Engineer: The target is an Rrf2 transcriptional regulator from Alicyclobacillus: MRLSTRVRYGMQAMLALALRSGPEPMSVKEIAERQDLPEHYLEQLITPLRRAGLVQSARGAQGGYVLARPAREITLLEVVQALDGPLELESCDCPPSSPHASGFCLEHALWLKLKRVIDDFLEGETLDDLREEAVNAAALHAPVYDI

The starting minibinder is: PSLEERKAAVEERIEELIAFQRENPVSRHSREKSEELRDFWDQFGDLLSEEFLDALERTLRELLEFFRELKRRAARRRRQ

Computed backbone of the complex, before any changes:
Amino acid sequence: MRLSTRVRYGMQAMLALALRSGPEPMSVKEIAERQDLPEHYLEQLITPLRRAGLVQSARGAQGGYVLARPAREITLLEVVQALDGPLELESCDCPPSSPHASGFCLEHALWLKLKRVIDDFLEGETLDDLREEAVNAAALHAPVYDI
Amino acid sequence: PSLEERKAAVEERIEELIAFQRENPVSRHSREKSEELRDFWDQFGDLLSEEFLDALERTLRELLEFFRELKRRAARRRRQ
């Protein structure tokens, strides 16, 4: 089980929107440039993020996207689920020489228990938590200009 | 690596995950889920293939690295 490219890129896009300090929306092109992401790939992520109520279009001549809810109300689990659905663990391979009922696969059962641990952790973290860390990291890299 | 070394590595990762949650509690249910994982491992870990043990160790290690990264990022709350 691994976090997909969709989740990684989508999380970076959401962080870019959360980092925006003003009310101005960001275009997909601007998000892609700021996060160093492929623009055409990011366009594919917008639809599921809008469908999940995480981003919304800022309609009018300006265009672009904003967060649909405050960053402190958006969990990391919501972003993951919007992009990949429920976390899917690798399918177990029951021994091919011994047909078993799917309910007897110990490997699948262990993956499911691990999935529960992952989901609970992601539900406990918000997009605002990631935003605060990015701001603090930038401040630490500017050691002498605290005026 | 031997079968015993693989099992020891997985056990170490499971204990690391549990220690991480004790230091970073999110809910009562979160701790219950990790304990269920450990109990299942204790009961059935000897029945798992070497290939699965390698995949499990790697997954647990990468998960711990991911969780630690997120918590490090989330814990920084400083004013200038």

Analyst: Every structure and effect described here comes from computational prediction rather than measurement.

Engineer: Do the binder replacements L70->V and R72->Q together damage the interface?

Analyst: No, predicted binding holds about level, and the starting design remains the running best. L70 grazes target L76 and L130, and the smaller valine still rests against L130. Position 72 has no lasting target contact as either residue.

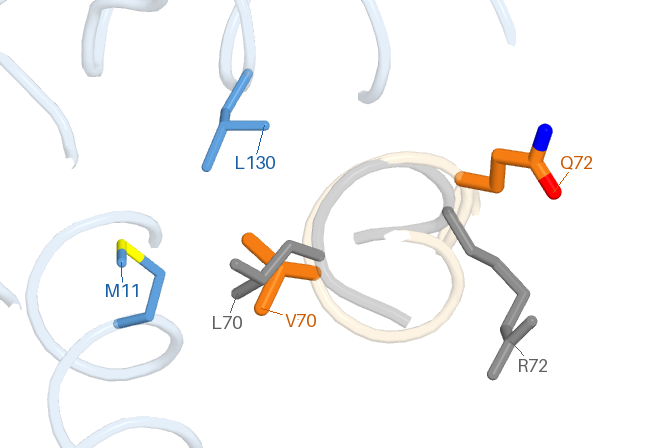
L70->V and R72->Q near target M11 and L130, with old side chains gray, new ones orange and target residues blue. Only one of the repeated predictions is pictured each time, with dashes for its possible hydrogen bonds; a bond that most other predictions lack is treated as absent in the text.

Engineer: Does pairing F44->G with F66->M favour or disfavour binding?

Analyst: It strongly disfavours predicted binding. F44 lies against target L106 and F66 against target L3, but this design cannot be placed reliably, so its contacts are unknown. Losing aromatic bulk or putting flexible glycine in a helix could be responsible.

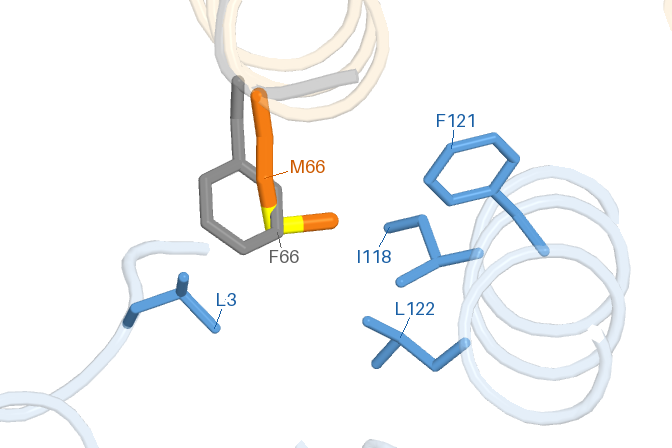
F66->M overlaid on the earlier pose, beside target L3, I118, F121 and L122.

Engineer: Does R73->D make the association less stable?

Analyst: No, the modelled association becomes much more stable, and this is the new running best. R73, in the binder's third helix, has no persistent partner. Aspartate forms a salt bridge with target R8 and a hydrogen bond with target Q12. A negative charge probably suits the neighbourhood of R8 better than another positive one.

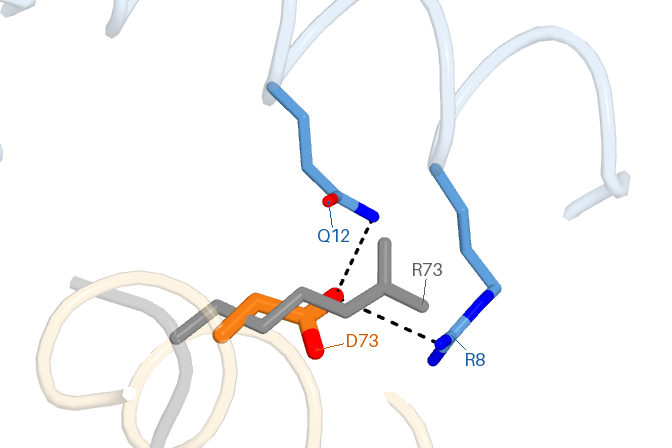
R73->D with target R8 and Q12.

Engineer: Would E62->K help or hurt?

Analyst: Neither, really, in the prediction, so it is not kept. E62 touches target R2, whereas lysine finds no regular partner. That contact appears dispensable.

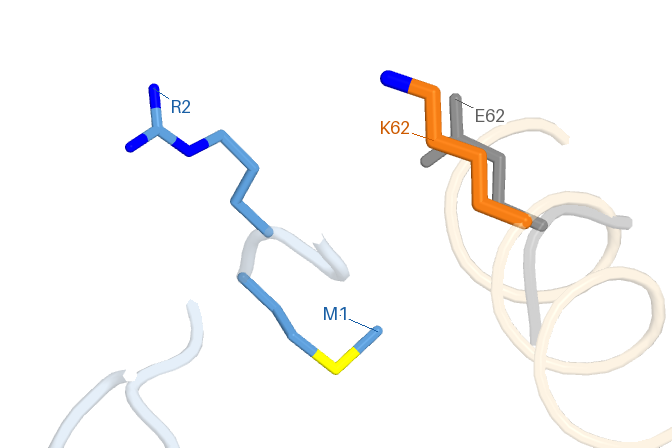
E62->K near target M1 and R2.

Engineer: Is F52->M likely to hurt the interaction?

Analyst: Yes, it is predicted to hurt badly. F52, in the third helix, sits against target E107, L110 and W111. Methionine keeps E107 and L110 but loses the tryptophan, suggesting that this patch needs a broad ring as well as hydrophobicity.

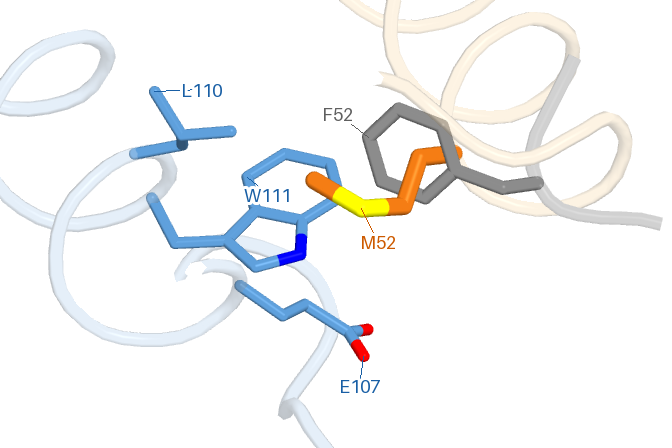
F52->M with target E107, L110 and W111.

Engineer: Do F40->A and L48->R together impair binding?

Analyst: Yes, predicted binding is severely impaired. F40, in the second helix, covers target A109, L110 and K113, while alanine reaches only K113. Loop residue L48 touches target L106 and E107, and arginine holds neither. Both remove nonpolar packing, so their shares of the loss are unclear.

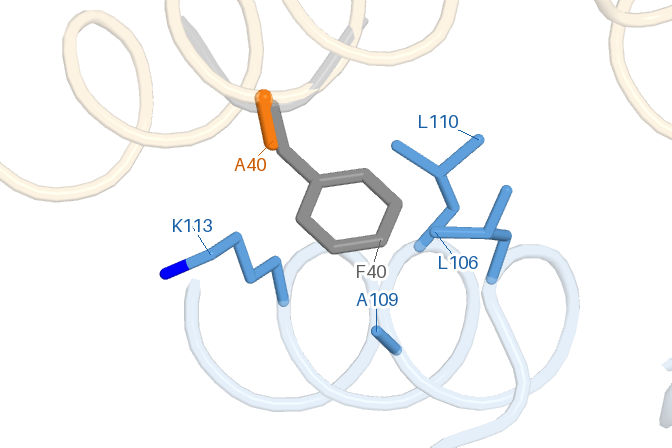
F40->A with target L106, A109, L110 and K113.

Engineer: Does R77->A damage the interface?

Analyst: No, it is predicted to benefit binding, and it joins D73 in the running best. Arginine only brushes target H141, and alanine only brushes target L15, L19 and Q35. Elsewhere, binder L56 regains target W111 and binder R78 reaches target A138. Removing a long, charged side chain may let the helix settle better.

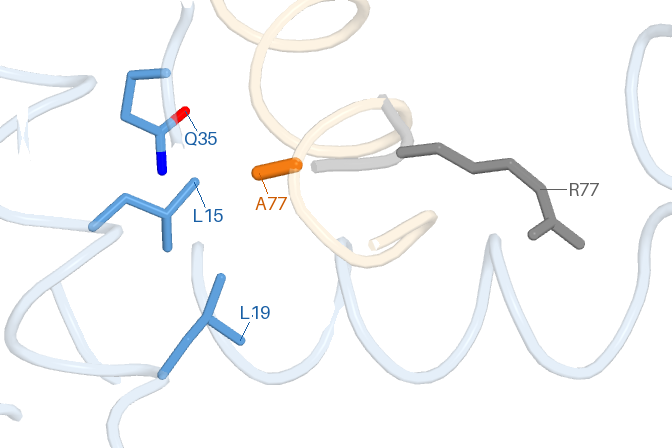
R77->A near target L15, L19 and Q35.

Engineer: Does I14->V favour or disfavour binding?

Analyst: It disfavours predicted binding. Neither residue at this first-helix position keeps hold of the target, so direct contacts don't explain it. Nearby binder L17 loses target V117, which may mean that isoleucine supports the binder's own packing.

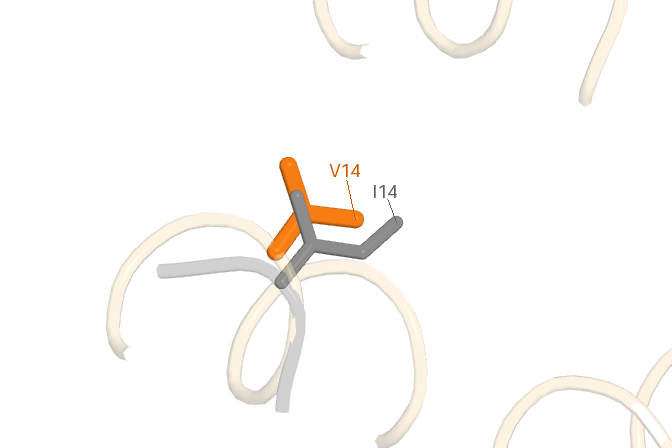
I14->V, with no target residue close enough to draw.

Engineer: Does F67->V make the association less stable?

Analyst: Yes, far less stable in the prediction. F67 reaches from the third helix to target I118, F121 and L122, and valine retains only F121. It is probably too short to fill this hydrophobic patch.

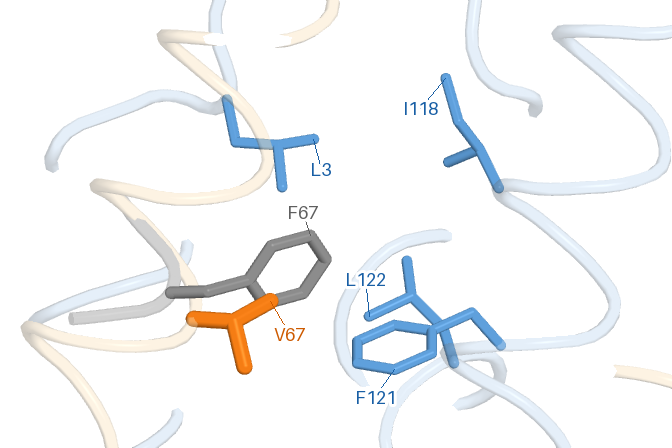
F67->V with target L3, I118, F121 and L122.

Engineer: Would F40->I with L63->I help or hurt?

Analyst: Hurt, and heavily, by prediction. Isoleucine at 40 keeps target L110 and K113 but gives up L106 and A109. At 63, it keeps target L114 and I118 and trades L3 for M1. Both positions stay hydrophobic, so shape seems to matter, though either replacement could be the cause.

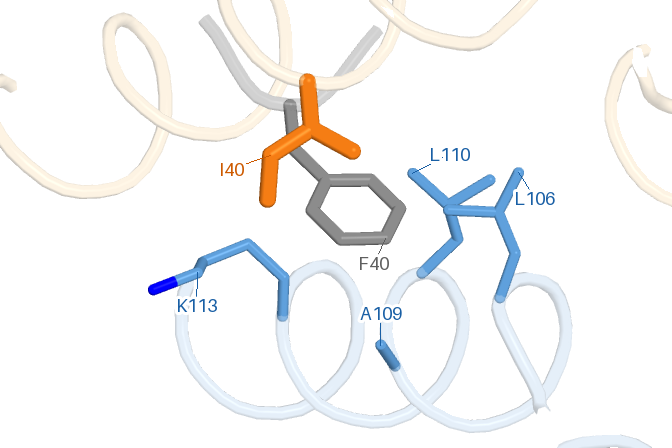
F40->I with target L106, A109, L110 and K113.

Engineer: Are F52->V and L63->K together likely to hurt the interaction?

Analyst: Yes, a large loss is expected. Valine at 52 keeps target E107 but loses L110 and W111. Lysine at 63 loses target L3 and L114, lying instead against M1 and I118. A missing ring and a charge among nonpolar residues are both plausible costs.

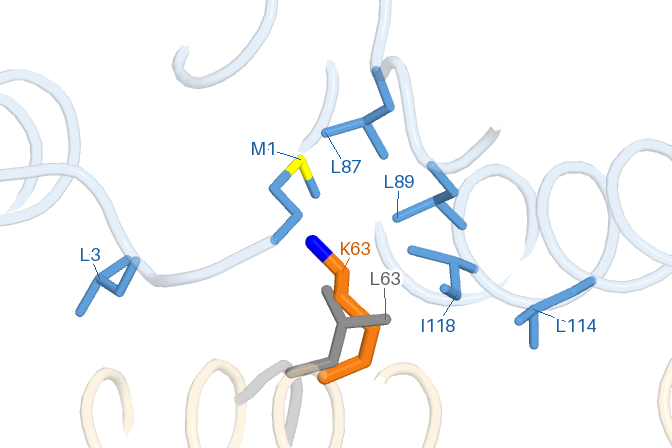
L63->K with target M1, L3, L114 and I118 among its surroundings.

Engineer: Do R22->I and R78->A together impair binding?

Analyst: No, they improve predicted binding, and both enter the running best. Position 22 has no sustained target contact either way. Alanine at 78 keeps target A134 and V135, while binder R79 takes over target A138. A small side chain may suit that nonpolar surface, but neither replacement can be credited alone.

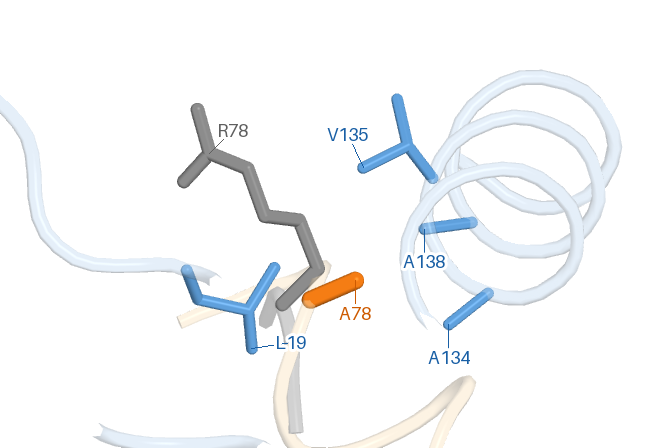
R78->A with target L19, A134, V135 and A138.

Engineer: Does T59->A damage the interface?

Analyst: Yes, predicted binding suffers. Both residues touch target W111, but binder L63, a helical turn away, loses target L3 and L114. Threonine's extra bulk may help keep this stretch seated.

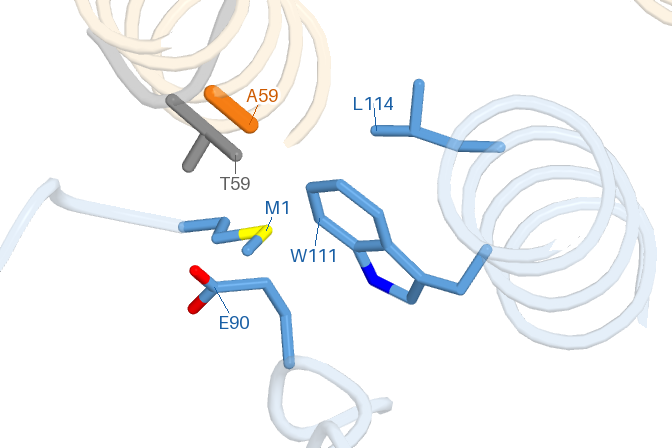
T59->A near target M1, E90, W111 and L114.

Engineer: Does combining I14->V with L64->W favour or disfavour binding?

Analyst: It disfavours binding in the prediction. Neither position engages the target consistently, before or after. Since I14->V is already unfavourable alone, this says little about the tryptophan.

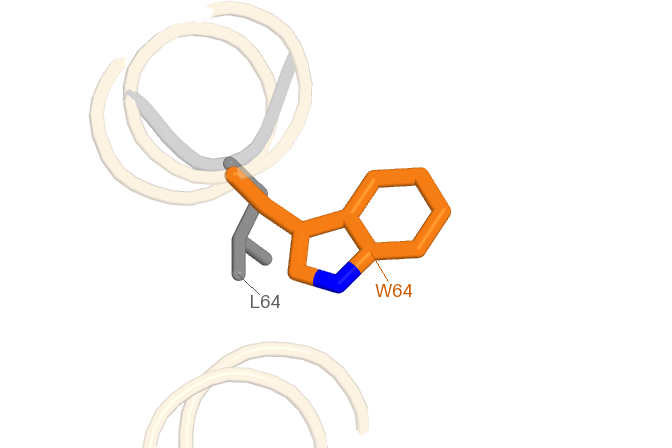
L64->W, with no target residue close enough to draw.

Engineer: Do V10->A and I14->V make the association less stable?

Analyst: Yes, the computed association is much less stable. V10 and I14 have no firm target contacts. In this design A10 skims target L106 and L110, and V14 meets L110, while binder R28 loses its salt bridge to target D129. Shrinking both side chains may shift the binder's helices, so added contacts need not mean a better fit.

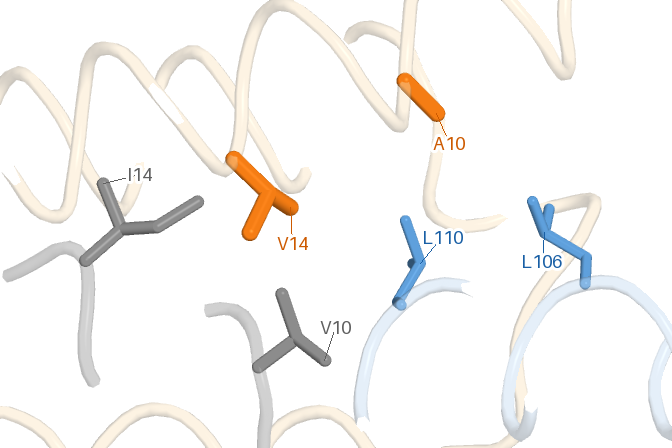
V10->A and I14->V near target L106 and L110.

Engineer: Would S34->M with L37->W help or hurt?

Analyst: Hurt, according to the prediction. In the second helix, methionine rests on target V117, which serine only grazes. Tryptophan keeps leucine's contacts with target L110 and V117, adds K113 and L114, and hydrogen-bonds to the L110 backbone. However, binder F20 loses target F121 and binder L56 loses L110. The combined bulk may displace other parts of the interface.

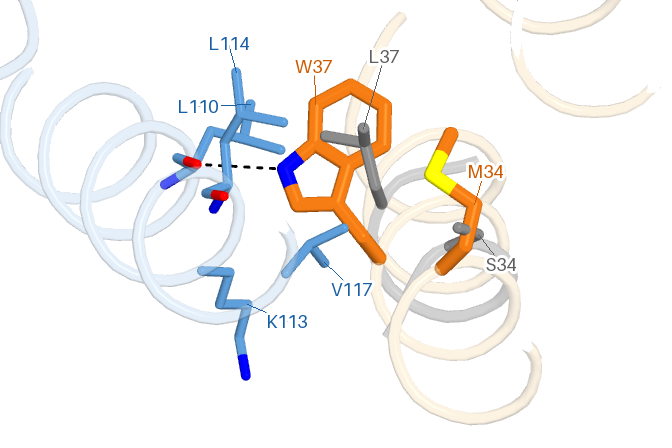
S34->M and L37->W with target L110, K113, L114 and V117.

Engineer: Is L48->N likely to hurt the interaction?

Analyst: Yes, it is predicted to hurt. Leucine lightly touches target L106, E107 and L110, while asparagine makes no dependable contact, and binder L37 and L56 both lose L110. This loop position seems to favour a nonpolar side chain, consistent with the earlier L48->R design.

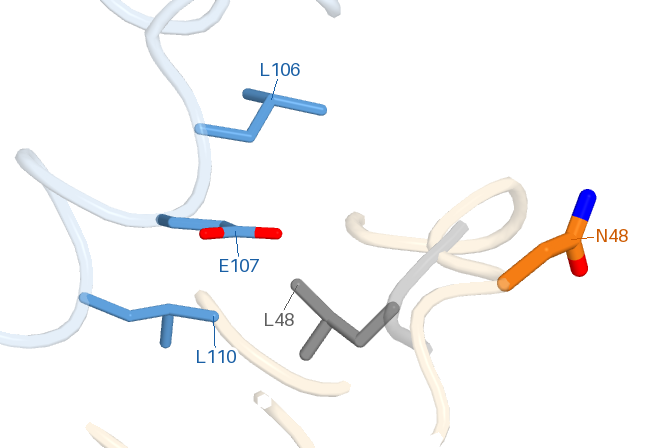
L48->N near target L106, E107 and L110.

Engineer: Which design is best overall?

Analyst: The one carrying R22->I, R73->D, R77->A and R78->A. Its predicted binding is far better than the starting design's, and its interface is modelled with confidence.

Its sequence is: PSLEERKAAVEERIEELIAFQIENPVSRHSREKSEELRDFWDQFGDLLSEEFLDALERTLRELLEFFRELKRDAARAARQ

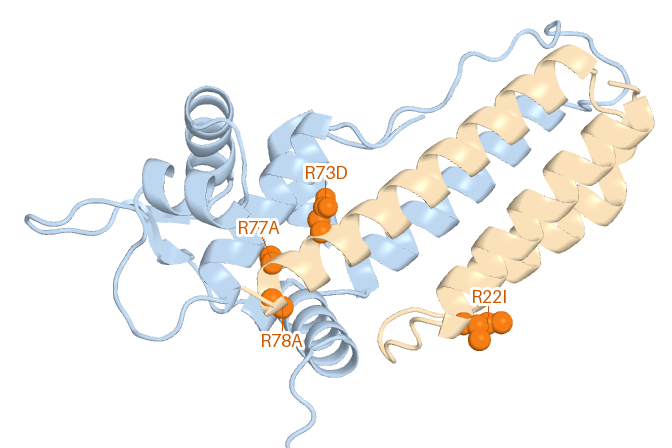
The final complex, with the target pale blue, the binder pale orange and side chains that differ from the start as orange spheres.

Engineer: What does this target want from a binder?

Analyst: The predictions favour close hydrophobic coverage of the target helix running from L106 to L122. The clearest cases are binder F52 against target L110 and W111, and binder F67 against target I118, F121 and L122. Binder F40, F44, L63 and F66 also look worth keeping, though their evidence comes only from paired replacements. Binder I14, L48 and T59 appear to play supporting roles.

Along the later part of the binder's third helix, the predictions favour aspartate at 73, facing target R8 and Q12, and alanine at 77. Alanine at 78 is favoured in company with isoleucine at 22. Positions 62, 70 and 72 tolerate the replacements tried.

The predictions argue against shrinking the aromatic anchors, putting polar or charged residues at the nonpolar contacts, trimming the first helix's side chains at 10 and 14, and enlarging 34 and 37 together.